# A nanobody against a Syntrophaceae carrier domain-containing protein

The target was a carrier domain-containing protein from Syntrophaceae.

Target sequence: MNETILTTIKGGIMDLFPDVGKIPITPQMRLGDIPDYDSMAAVNLQVFLEERFPLKVSLDMLTEDMTLGELIEYIGRYVKNN

Starting nanobody, numbered sequentially along its chain: QVQLQESGGGLVQPGGSLRLSCAASGSIISDRPVGWYRQAPGKQRELVAAILTERMINYADSVKGRFTISRDNAKNTVYLQMNSLKPEDTAVYYCTALDLPYRKFYWGQGTQVTVSS

All structures and binding effects were predicted from modeled interfaces, and none was measured.

## The surface around Met40 and Asn44

Trial 1 introduced V34M/L52G, and the binder was predicted to bind worse than the starting design, which served as the template. The binder's Leu52, in CDR2, had rested against the target's Ser39, Met40, Val43 and Leu59, while Val34 in CDR1 only grazed Met40. The variant could not be placed reliably. Glycine's lack of a side chain to cover that largely hydrophobic patch was a likely cause, although methionine may have contributed.

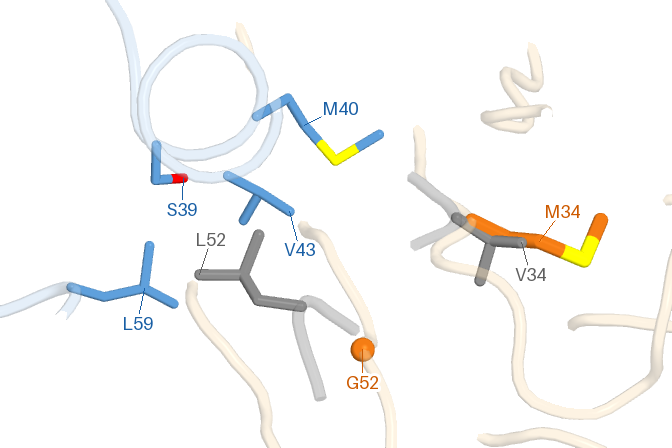
L52G and V34M on the earlier design's pose, with old side chains gray, new ones orange and target residues Ser39, Met40, Val43 and Leu59 blue. Here and below, any dashes link polar atoms that lie close in one sampled model; the text goes by what most predictions agree on, which may be fewer bonds.

In trial 2, the models suggested that G35S/L98V loosened binding relative to the template. The binder's Gly35 had lain at the fringe of the target's Met40, and Leu98 in CDR3 had leaned on the target's Asn44. No dependable binding orientation emerged. Serine may have crowded a tight space, or the shorter valine may have fallen short of the target.

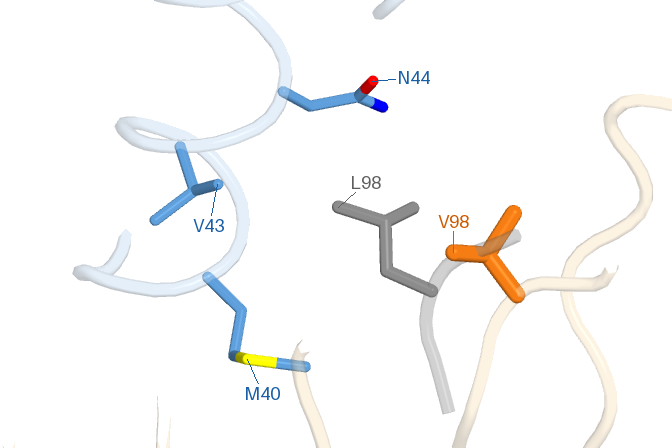
L98V on the earlier design's pose, near target Met40, Val43 and Asn44.

## CDR3 and the surface toward Glu51

With M56L/P101R/R103Y in place in trial 3, the binder roughly matched the template in predicted binding. Its Arg103 had formed salt bridges with the target's Asp15 and Glu51 and lain against Leu16 and Asn44. Tyrosine gave up the salt bridges but extended the packing to Val47 and Phe48, with hydrogen bonds to Glu51 and Arg52 and a backbone hydrogen bond to Asn44.

Elsewhere on the binder, Leu56 made less contact with the target's Leu59 than methionine had, Asn58 lost its packing against Ser39, and position 101 stayed unengaged. Gains and losses may have canceled, and the template was kept.

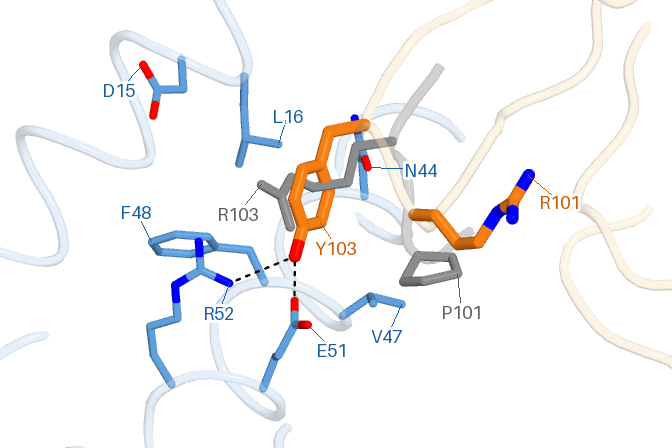
R103Y and P101R, with target Asp15, Leu16, Asn44, Val47, Phe48, Glu51 and Arg52.

Trial 4 combined G35N/L98T/L100I, and the computed binding was weaker than the template's. The mutations enlarged the binder's Gly35 beside the target's Met40, shortened Leu98 over Asn44, and reshaped Leu100 over Val47. The complex was too uncertain to reveal new contacts. As in trial 2, position 35 had grown and position 98 had become β-branched, so either could have been responsible, as could the isoleucine.

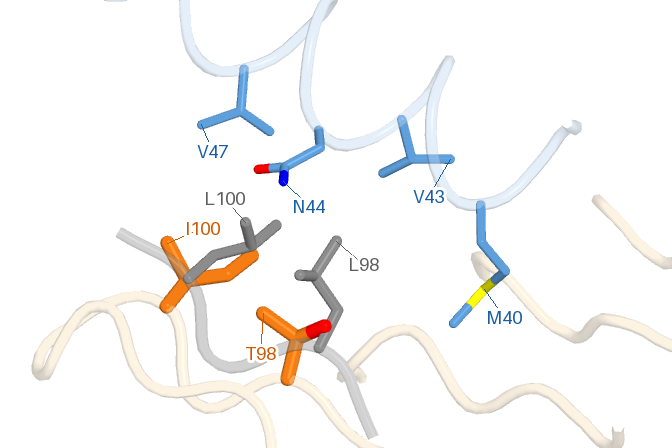
L98T and L100I on the earlier design's pose, near target Met40, Val43, Asn44 and Val47.

In trial 5, the modeled complex suggested that R103H tightened binding greatly. The binder's histidine relinquished arginine's salt bridges, but it nestled against the target's Leu16, Asn44, Val47, Phe48 and Glu51 and hydrogen-bonded to Asn44 and Glu51. A compact ring with polar nitrogens apparently suited this mixed surface better than a long, flexible cation. Tyrosine had reached similar residues without a net gain, so ring size or hydrogen-bond geometry may have mattered, though it had not been tested alone. The R103H variant became the template.

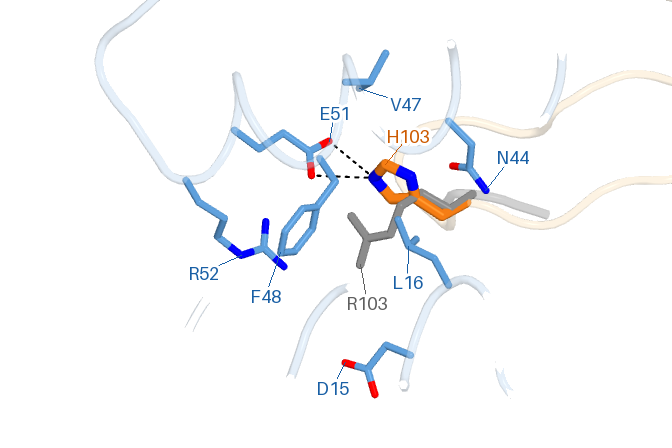
R103H among target Asp15, Leu16, Asn44, Val47, Phe48, Glu51 and Arg52.

## The contacts at Leu59 and Val47

Carrying M56L alone in trial 6, the binder was predicted to perform about as well as the template. Its Met56 had lain against the target's Leu59, which the shorter leucine only brushed. Close packing here seemed to contribute little, and the mutation was not retained.

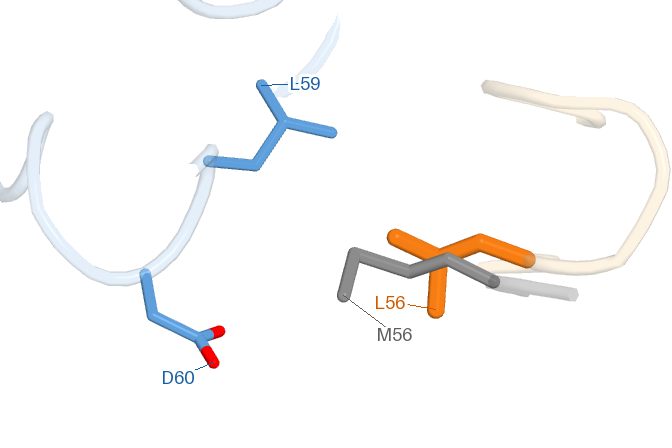
M56L beside target Leu59 and Asp60.

Trial 7 introduced D31G/R55V/L100A, and the expected binding was about the same as the template's. Binder positions 31 and 55 had no persistent contact with the target before or after. Ala100 still met the target's Val47, and the binder's Leu98 gained contact with Val43. A methyl group therefore appeared sufficient at position 100, but the template stood.

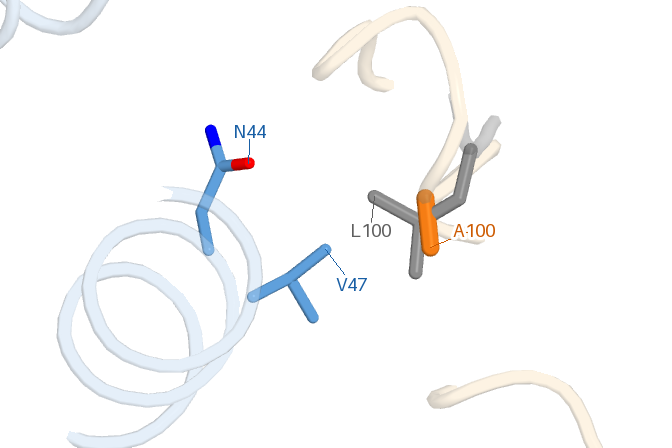
L100A near target Asn44 and Val47.

## Along the CDR3 loop

In trial 8, the models indicated that L98V loosened binding sharply relative to the template. The binder's leucine had sat against the target's Asn44, whereas valine only skimmed Asn44 and Met40. A new backbone hydrogen bond between the binder's His103 and Asn44 did not make up the loss. Valine is a carbon shorter and branches nearer the backbone, so leucine's reach was probably what counted. This mutation alone might also have explained trial 2.

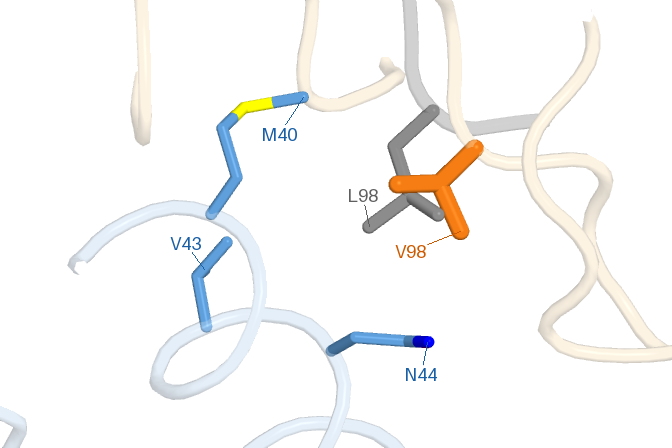
L98V near target Met40, Val43 and Asn44.

With Y102L in place in trial 9, the binder was about level with the template in the prediction. Neither side chain engaged the target consistently, even though the position adjoined the binder's His103. Neighboring loop residues can point in quite different directions, and this one seemed to lie outside the interface. The mutation was set aside.

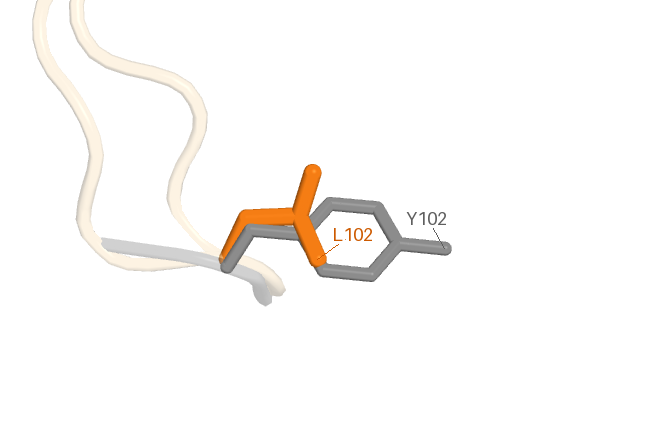
Y102L, with no target residue close enough to be drawn.

Trial 10 brought T96F/L98N/P101H, and the binder was predicted to bind far worse than the template. Its Thr96 and Pro101 had made glancing contact with the target's Met40 and Glu51, respectively, and Leu98 had covered Asn44. The variant found no convincing placement. Making position 98 polar was a plausible cause, but a bulky phenylalanine or the loss of proline's restraint on the loop could also have harmed it.

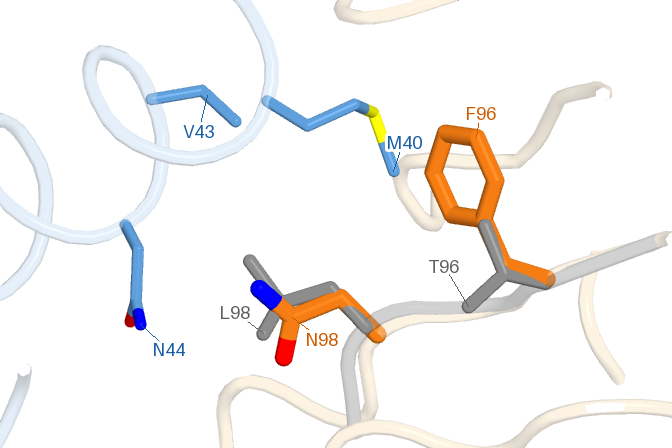
L98N and T96F on the earlier design's pose, near target Met40, Val43 and Asn44.

## CDR1, CDR2 and the patch around Val43

In trial 11, the modeled complex suggested that I28S/R32W/M56L tightened binding. The binder's CDR1 positions 28 and 32 had no lasting target contact in either form, and Leu56 again only brushed the target's Leu59. Contact with the target's Val43 passed from the binder's Pro33 to its Leu100. These contacts did not explain the gain. Since M56L alone had been neutral, an indirect effect of the CDR1 mutations was possible. All three entered the template.

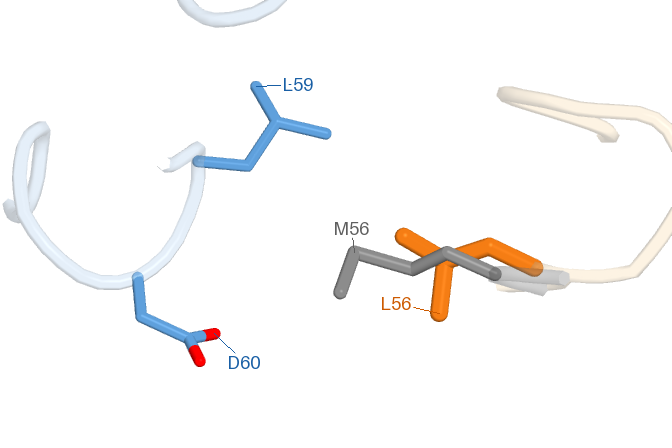
M56L next to target Leu59 and Asp60.

With L52S/L56Y in place in trial 12, the binder fell far below the template in computed binding. Its Leu52 had covered the target's Ser39, Met40 and Val43, but the small, polar serine kept only marginal contact with Val43. Tyr56 settled against the target's Leu59 and hydrogen-bonded to Asp60, and the binder's Asn58 regained packing on Ser39. These additions apparently could not offset the uncovered hydrophobic patch.

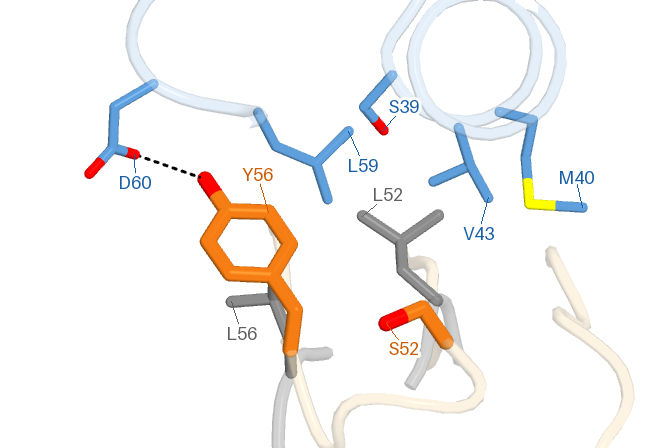
L52S and L56Y, with target Ser39, Met40, Val43, Leu59 and Asp60.

Trial 13 tested L52F/L56Y/L100V, and binding was predicted to be much poorer than the template's. The binder's Phe52 touched the target's Ser39, Met40 and Val43, just as leucine had. Tyr56 again met Leu59 and Asp60, while Val100 kept Val47 but lost Val43. The contacts did not readily account for so large a drop. A rigid ring may have fitted position 52 poorly, or Tyr56, shared with trial 12, may itself have been unfavorable.

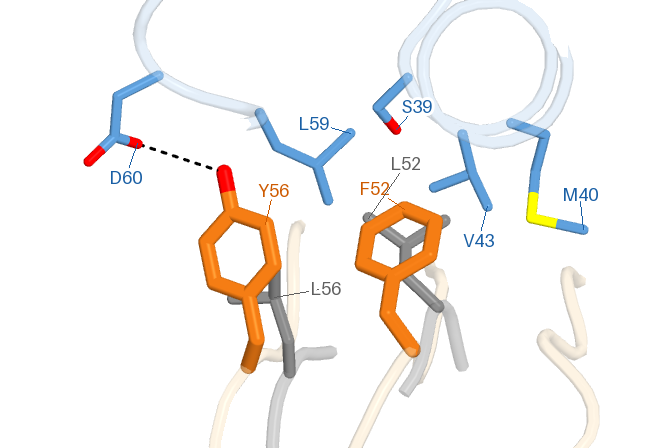
L52F and L56Y, with target Ser39, Met40, Val43, Leu59 and Asp60.

## The helix from Ser39 to Val47

In trial 14, the models suggested that N58D/L100A strengthened binding over the template. The binder's Asp58 preserved asparagine's hydrogen bond to the target's Ser39 and also packed against it. Ala100 held Val47 but released Val43, which the binder's Pro33 took up again, and Leu56 closed onto the target's Leu59. A carboxylate is a strong acceptor for a serine hydroxyl, and alanine may have let the surfaces settle together, but neither mutation was tested alone. Both were carried forward.

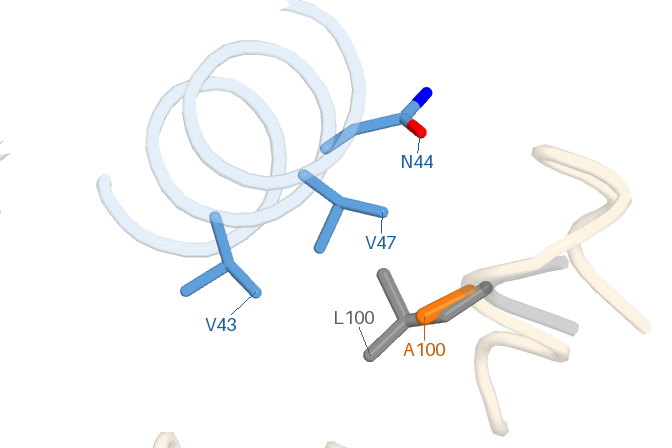
L100A near target Val43, Asn44 and Val47.

With P33R/A100T/F105P in place in trial 15, the binder was predicted to underperform the template by a wide margin. Its Pro33 had contacted the target's Met40 and Val43, Ala100 had met Val47, and Phe105 had flanked Met40. No trustworthy complex was obtained. Putting a charge beside Met40 while removing an aromatic neighbor probably disrupted its nonpolar enclosure, though the individual effects could not be separated.

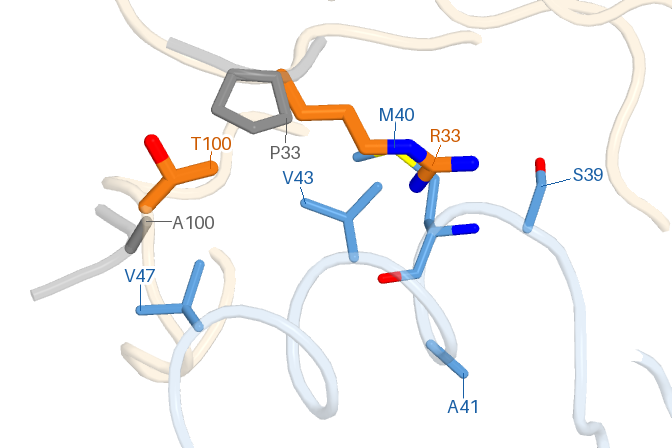
P33R and A100T on the earlier design's pose, near target Ser39, Met40, Ala41, Val43 and Val47.

Trial 16 introduced A50V/L52V/P101E, and the expected binding was far weaker than the template's. The binder's Val50 still met the target's Met40, and Glu101, like proline, only grazed Glu51. Val52, however, retained just a trace of contact with Val43, where leucine had spanned Ser39, Met40, Val43 and Leu59. The binder's Asp58 also lost its hydrogen bond and packing with Ser39, although Leu47 moved against that serine. Insufficient reach at position 52 was a likely cause, perhaps compounded by crowding at 50 or charge repulsion at 101.

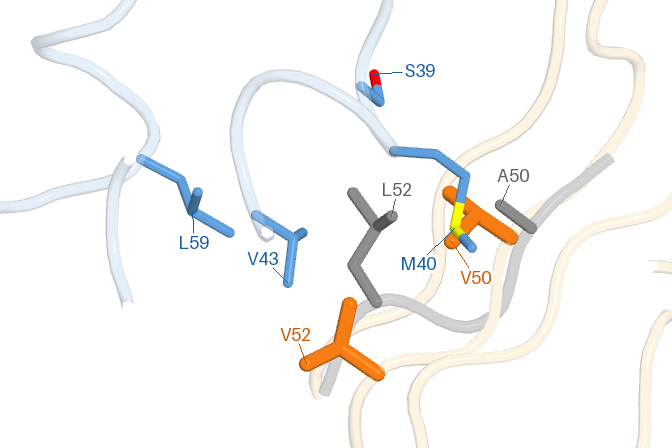
L52V and A50V, with target Ser39, Met40, Val43 and Leu59.

In trial 17, the modeled complex suggested that T53L left binding essentially unchanged. The binder's Thr53 had lain at the edge of the target's Leu59. Leucine reached Val43 instead, while the binder's Leu56 lost its packing against Leu59. One hydrophobic contact seemed to have been traded for another, and the template was kept.

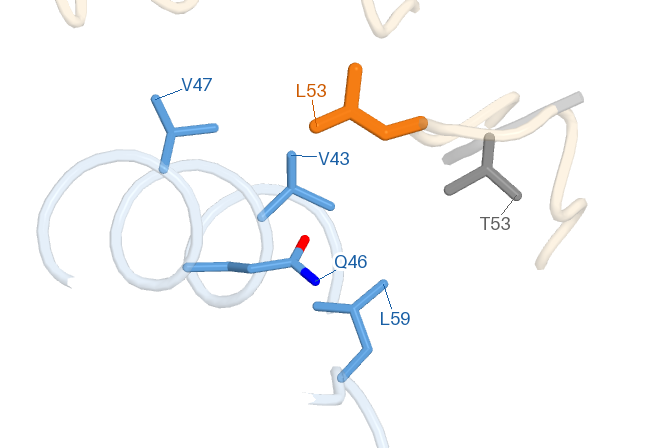
T53L near target Val43, Gln46, Val47 and Leu59.

## The assembled interface

The best design was that of trial 14, carrying I28S/R32W/M56L/N58D/L100A/R103H. Its interface was modeled with confidence, and it was predicted to bind far better than the starting nanobody.

Final sequence: QVQLQESGGGLVQPGGSLRLSCAASGSSISDWPVGWYRQAPGKQRELVAAILTERLIDYADSVKGRFTISRDNAKNTVYLQMNSLKPEDTAVYYCTALDAPYHKFYWGQGTQVTVSS

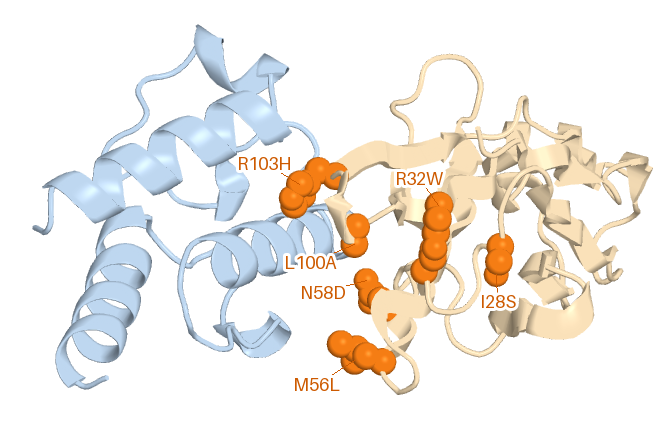
The final complex, with the target pale blue, the binder pale orange and side chains that differ from the start as orange spheres.

The predictions favored a nonpolar enclosure for the target's Met40, supplied by the binder's Pro33, Tyr37, Leu47, Ala50, Leu52 and Phe105, with polar partners nearby: Tyr37 for the target's Asp38 and Asp58 for its Ser39. The clearest gain came from histidine at binder position 103, a compact ring that could pack against Leu16, Val47 and Phe48 while hydrogen-bonding to Asn44 and Glu51. Leucine was preferred at position 98, over Asn44, and apparently at 52, over Met40 and Val43. Alanine sufficed at 100, methionine or leucine served at 56, and 53 and 102 tolerated leucine.

The predictions argued most directly against shortening Leu98. Every variant that replaced Leu52, enlarged Gly35, put tyrosine at 56, or altered Pro33 and Phe105 also fared worse, although each carried other mutations. Overall, the models favored close shape matching along the target's helix over extra bulk or salt bridges.